Target, redox-active disulfide protein 2 from bacteria (possibly a single domain of it): MVRKKKEQGIKILGSGCSKCLALEKSAREALAELNVEENIDYITDFSQIASYGVMSTPALVVNRKVVSYGKVLNKDEVKELLEQNGIN

Starting design, an 80-residue minibinder: MDIDGIIRRNVRKLGNKHPRVARRMGRISMEEAREWVRIILMRNGIKSEKEAERLAAKHVDTFRKAMADVVAELDAADNN

A model of the two together, with the target as the first chain:
Amino acid sequence: MVRKKKEQGIKILGSGCSKCLALEKSAREALAELNVEENIDYITDFSQIASYGVMSTPALVVNRKVVSYGKVLNKDEVKELLEQNGIN
Amino acid sequence: MDIDGIIRRNVRKLGNKHPRVARRMGRISMEEAREWVRIILMRNGIKSEKEAERLAAKHVDTFRKAMADVVAELDAADNN
């Protein structure tokens, strides 16, 4: 069994705010609808978040690519981004 | 809680770990800087989003000065 690389999967960049929680909820709902078991890493450290080059939070990262920042996506928007980036 | 100390430590960490990003952070708008201070504060113990926004507005100048100091140190190192 091969341990998953740290850069694979889904990350949410942000620090505990209501928008960050709403994005996490949308992402979990999207994964459930896709019937995909994938962990969501929640990155809260300033220097780590900033290293992705985003201008604002929350941000959604799929397999090392920032696919959205500065807004809260609904379930269907997250689902589409996951499918487009190889999580299905 | 030492708000200014928290900010300075986090800015220093960025400069040490990601100097190219720190240089870009030296050029962001005031509005963007306030958002980053809110993130720092909520990570470091401020639980209320509203309070973190208020404190960020109050302490954003500490962030901007600390970032400018880090960038100046990076520029000085490049000249040696």

The site on the target comprised Ser15 to Ser18 and a stretch from Thr44 to Thr57, where a short helix (Phe46 to Ser51) lies between loops. All structures were computed, and every change in binding reflects a model's assessment of the predicted interface, not a measurement. Each candidate carried one or more swaps in the binder and was compared with the reference, the best design up to that point.

## Candidate 1

E35D, I40M, M42E and E49M together had a strongly negative predicted effect. In the starting binder, Glu35 hydrogen-bonded to target Thr57, Ile40 packed against target Phe46, and Met42 grazed the target's Ser15–Cys17 loop. Binder Glu49 hydrogen-bonded to target Ser18, which a methionine side chain could hardly do. The variant could not be placed with confidence, and no single swap could be blamed.

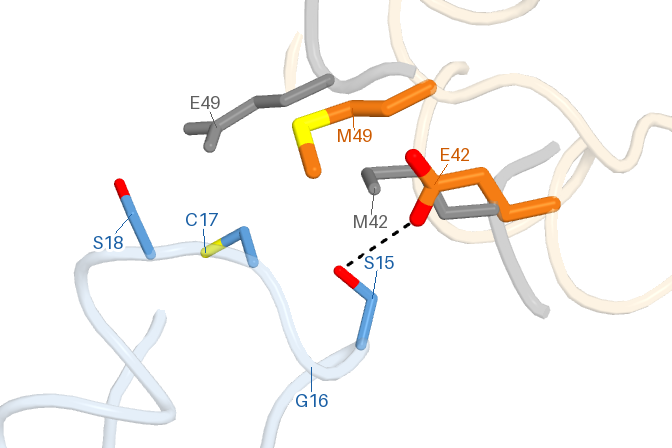
E49M and M42E near target Ser15 to Ser18, with old side chains gray, new ones orange and target residues blue. Only one of the repeated predictions is pictured each time, with dashes for its possible hydrogen bonds; the text counts only contacts that most of the models share.

## Candidate 2

For N10F, in helix 1, the predicted effect was strongly negative. Binder Asn10 had only brushed target Phe46, and with phenylalanine there the model found no reliable pose. The margin of the interface may have lacked room for a rigid ring.

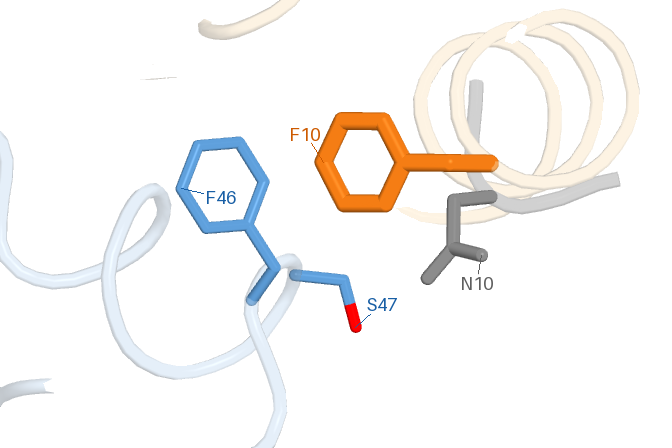
N10F beside target Phe46 and Ser47.

## Candidate 3

L14Q, also in helix 1, gave a large negative change in predicted binding. Binder Leu14 had rested on target Phe46 and Ser47, whereas the glutamine variant had no dependable placement. A polar amide was probably a poor cover for the target's aromatic ring.

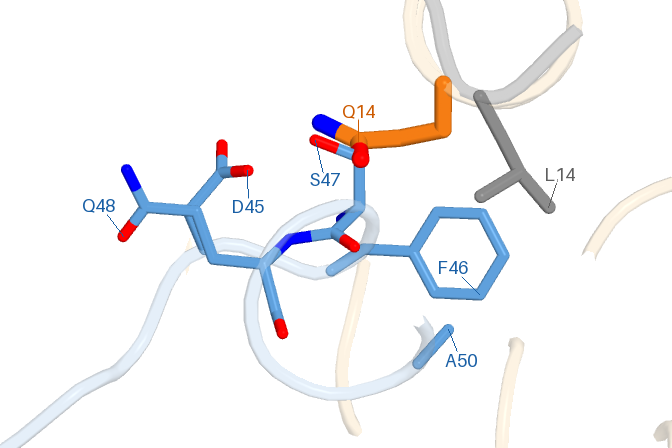
L14Q overlaid on the earlier design's pose, with target Asp45, Phe46, Ser47, Gln48 and Ala50.

## Candidate 4

N16D left predicted binding essentially unchanged. Neither side chain at this helix 1 position made steady contact with the target, and the starting design remained the reference.

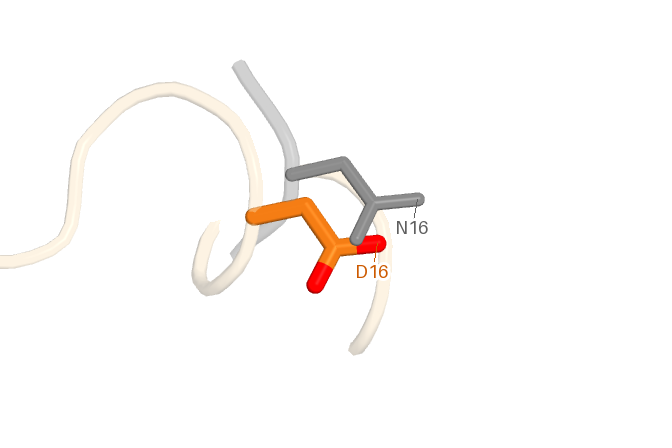
N16D, with no target residue close enough to be drawn.

## Candidate 5

The predicted effect of K17E, M25F, E32M and R43I was positive, and this candidate became the reference. In helix 2, binder Phe25 kept methionine's contact with target Ala50 and added target Phe46. In helix 3, binder Ile43 exchanged arginine's hydrogen bonds to target Ser15 and Thr44 for packing on those residues and Phe46.

Binder Met32 lay against target Met55, which glutamate had only skimmed. Binder Glu17, unlike the lysine before it, hydrogen-bonded to target Ser47, although it brought a like charge near target Asp45. Added nonpolar packing plausibly helped, but the gain belonged to the four swaps jointly.

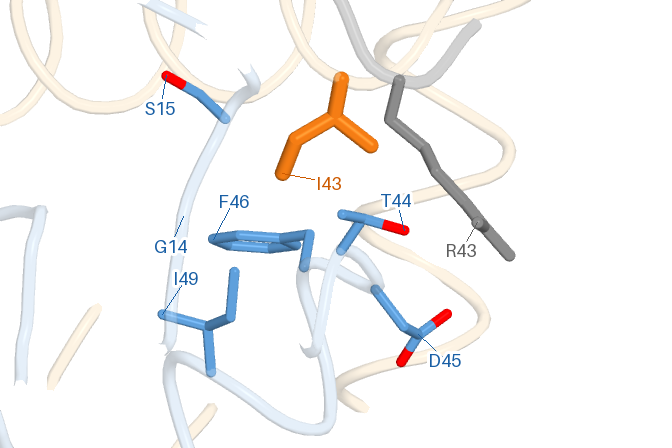
R43I among target Gly14, Ser15, Thr44, Asp45, Phe46 and Ile49.

## Candidate 6

Combining R24E, F25S, I43R and F63Y was strongly negative in the prediction. Binder Ser25 lost the ring's contacts with target Phe46 and Ala50. Binder Arg43 regained a hydrogen bond to target Thr44 but no longer packed on Phe46. Binder Glu24 lost a faint contact with target Gly53, while binder Tyr63 stayed marginal. Uncovering target Phe46 at two positions was a likely cause, though neither was isolated.

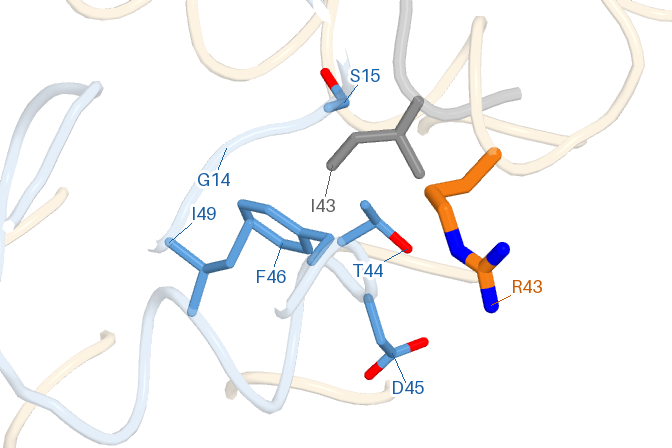
I43R among target Gly14, Ser15, Thr44, Asp45, Phe46 and Ile49.

## Candidate 7

K13M, W36D, E49I and F63Y produced a sharply negative predicted effect. No trustworthy pose emerged. The swaps removed binder Lys13's salt bridge to target Asp45 and binder Glu49's hydrogen bonds to target Ser18. They also put a small charged group in place of binder Trp36, which had spanned target Phe46, Ile49, Val54 and Met55. Any of these could have contributed, as could the change at the more peripheral binder Phe63.

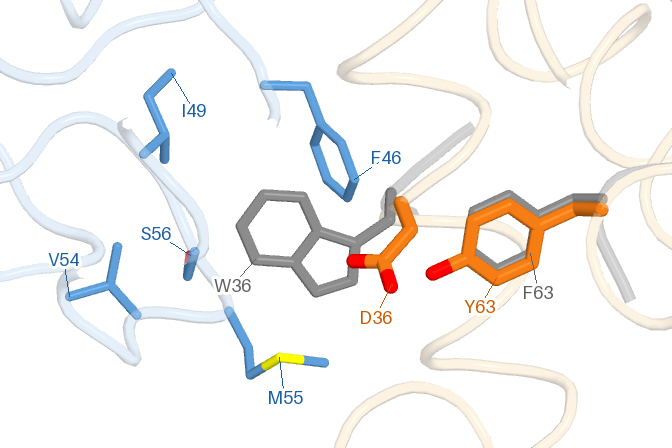
W36D and F63Y with target Phe46, Ile49, Val54, Met55 and Ser56.

## Candidate 8

E31S was neutral in the prediction and was not kept. This binder loop position had no persistent target contact as either glutamate or serine.

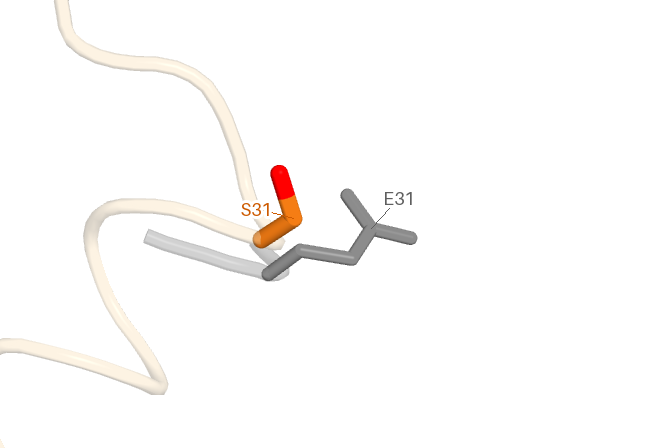
E31S, with no target residue within drawing range.

## Candidate 9

With G26A, in helix 2, the predicted effect was positive, and the swap entered the reference. Neither residue steadily touched the target, so direct contacts did not explain the gain. Alanine favors helices more than glycine does and may have steadied this segment. Nearby packing shifted: binder Val21 moved from target Ala50 to Ser51, binder Ile28 replaced Met32 against target Met55, and binder Trp36 reached target Ser56.

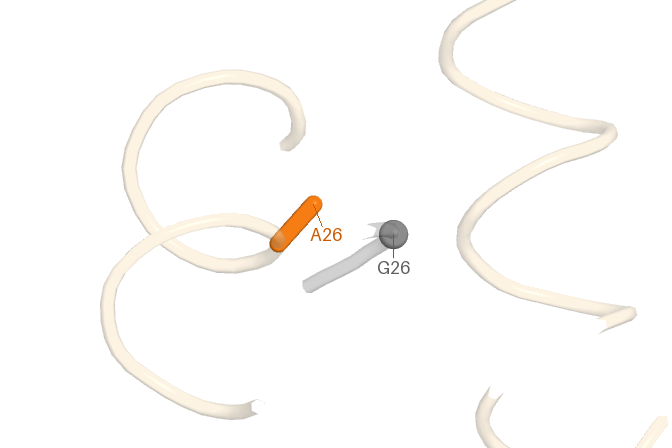
G26A, with no target residue near enough to show.

## Candidate 10

I39D, in helix 3, had a positive predicted effect and was carried forward. Binder Ile39 had simply packed against target Thr57, whereas aspartate hydrogen-bonded to both Thr57 and Ser15 of the target. A short carboxylate apparently suited these two hydroxyl-bearing residues better than a hydrocarbon did.

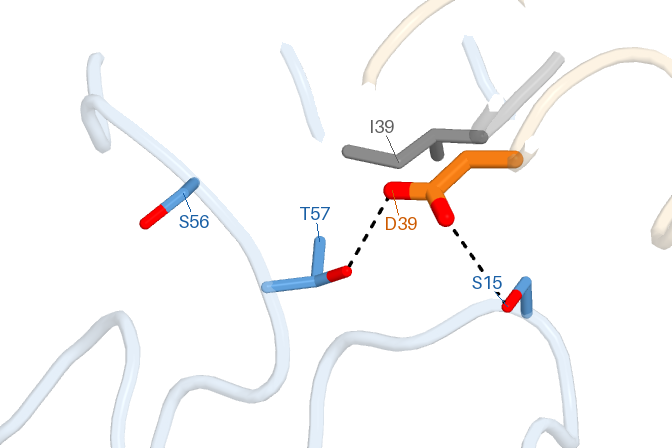
I39D with target Ser15, Ser56 and Thr57.

## Candidate 11

Predicted binding held level with E31L, which was not adopted. Binder Leu31 packed on target Met55, where glutamate had made only glancing contact. An extra nonpolar contact from this loop seemed to add little.

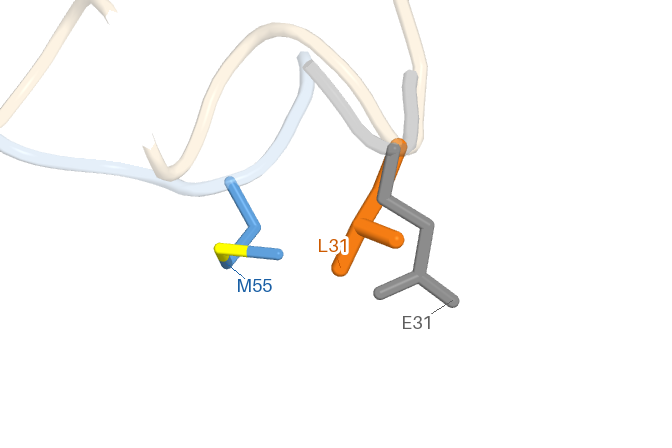
E31L next to target Met55.

## Candidate 12

F25L had a negative predicted effect. Binder Leu25 retained target Phe46 but lost Ala50, and binder Ile28 came away from target Gly53 and Met55. Other binder residues took up contacts with target Ala50 and Met55, apparently without compensating. The broad ring may have supported the surrounding packing better than leucine could.

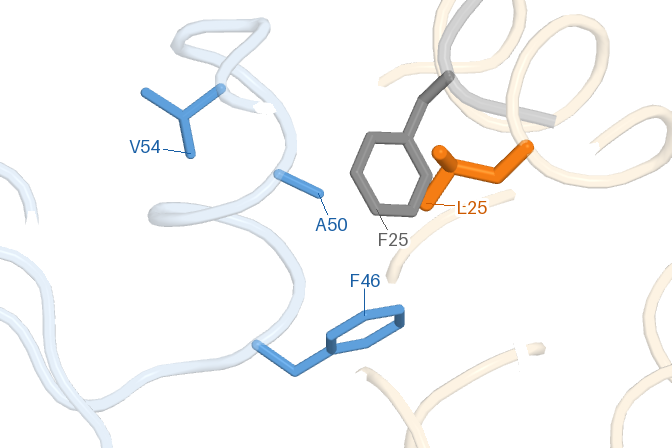
F25L facing target Phe46, Ala50 and Val54.

## Candidate 13

The predicted effect of I43F was strongly negative. Binder Phe43 kept target Thr44 and Phe46, gave up Ser15, and reached Gly14 and Ile49. Meanwhile, binder Ile28 lost target Gly53 and Met55, and binder Val21 shifted from target Ser51 to Ala50. The bulkier side chain may have nudged the binder out of its better fit.

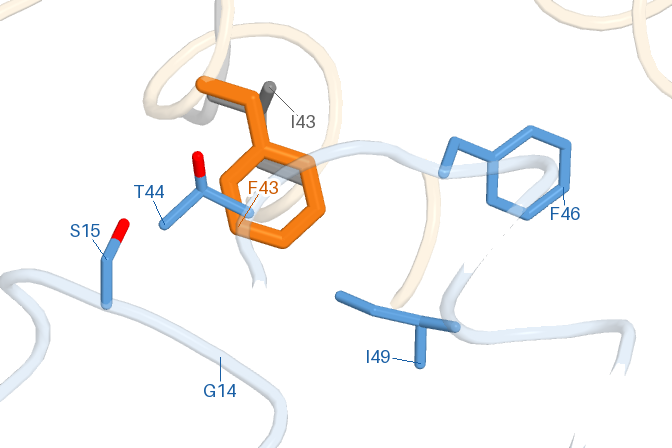
I43F among target Gly14, Ser15, Thr44, Phe46 and Ile49.

## Candidate 14

Together, F25N, W36L, I43S and D69E were strongly negative for predicted binding. Binder Leu36 kept only target Phe46 and Met55 from tryptophan's broad footprint and lost the hydrogen bond to the Met55 backbone. Binder Asn25 left target Phe46 and Ala50 for Met55, and binder Ser43 engaged only target Thr44. Binder position 69 remained out of contact. Shrinking three central side chains at once probably hollowed out the interface.

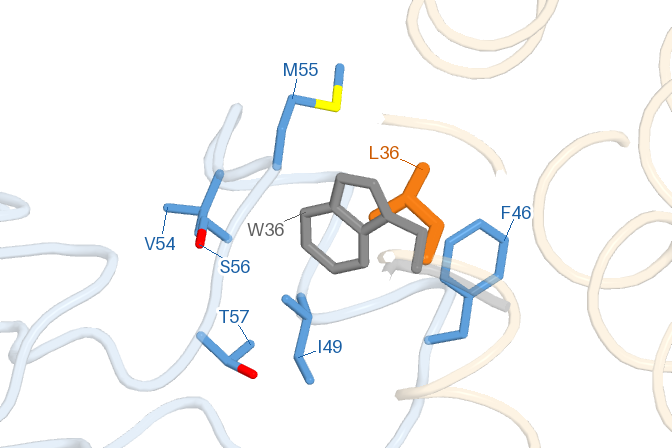
W36L with target Phe46, Ile49 and Val54 to Thr57.

## Candidate 15

N10Q made no appreciable predicted difference and was not retained. Binder Asn10 had packed on target Phe46 since candidate 5, and glutamine only grazed it, suggesting that this contact mattered little.

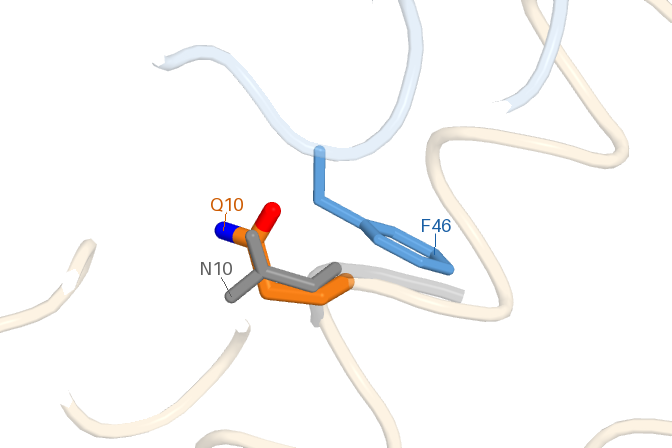
N10Q beside target Phe46.

## Candidate 16

For N10K, the prediction was negative. Binder Lys10 likewise only skimmed target Phe46; binder Ile43 lost contact with that ring, while binder Phe63 gained it. Because glutamine had been tolerated, lysine's charge or the accompanying repacking was a likelier cause than the looser contact at position 10.

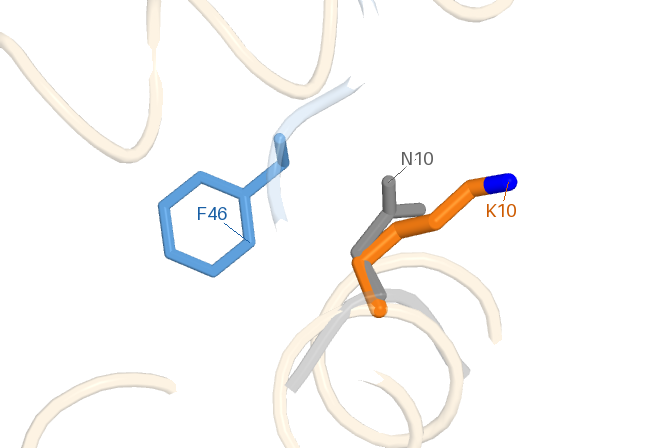
N10K beside target Phe46.

## Candidate 17

F25M, restoring the starting residue, had a negative predicted effect. Binder Met25 still touched target Phe46 and Ala50, but binder Ile28 again lost target Gly53 and Met55, and binder Trp36 lost its hydrogen bond to the Met55 backbone. As with leucine, the result suggested that the ring's shape helped hold neighboring contacts in place.

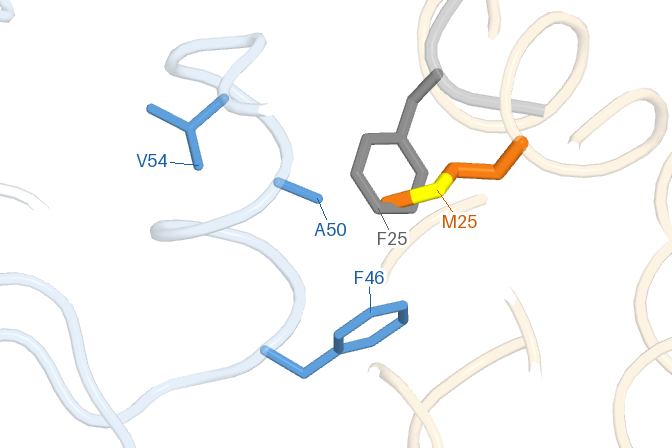
F25M facing target Phe46, Ala50 and Val54.

## Best design and target preferences

The best design was candidate 10, carrying K17E, M25F, G26A, E32M, I39D and R43I. Its interface was modelled with confidence, and its predicted binding was far better than that of the starting design.

Final sequence: MDIDGIIRRNVRKLGNEHPRVARRFARISMEMAREWVRDILMINGIKSEKEAERLAAKHVDTFRKAMADVVAELDAADNN

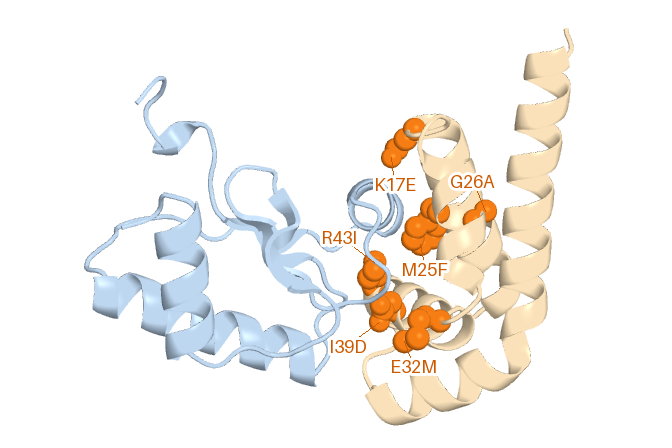
The final complex, with the target pale blue, the binder pale orange and side chains that differ from the start as orange spheres.

The predictions favored a close-fitting nonpolar surface around target Phe46, supplied by binder Leu14, Phe25, Trp36, Ile40 and Ile43. Position 25 preferred phenylalanine to leucine or methionine, and position 43 preferred isoleucine to a larger ring. Binder Trp36 had the widest footprint, although it was only ever replaced alongside other swaps. Behind this surface, alanine was favored over glycine at binder position 26.

At the polar rim, the predictions favored binder Asp39 bridging target Ser15 and Thr57. The best design also kept binder Lys13 paired with target Asp45 and binder Glu49 bonded to target Ser18, though neither was tested alone. Binder positions 16 and 31 tolerated the swaps tried. The changes to avoid, according to the predictions, were a polar residue at binder position 14, phenylalanine or lysine at position 10, and smaller or polar replacements across the nonpolar center.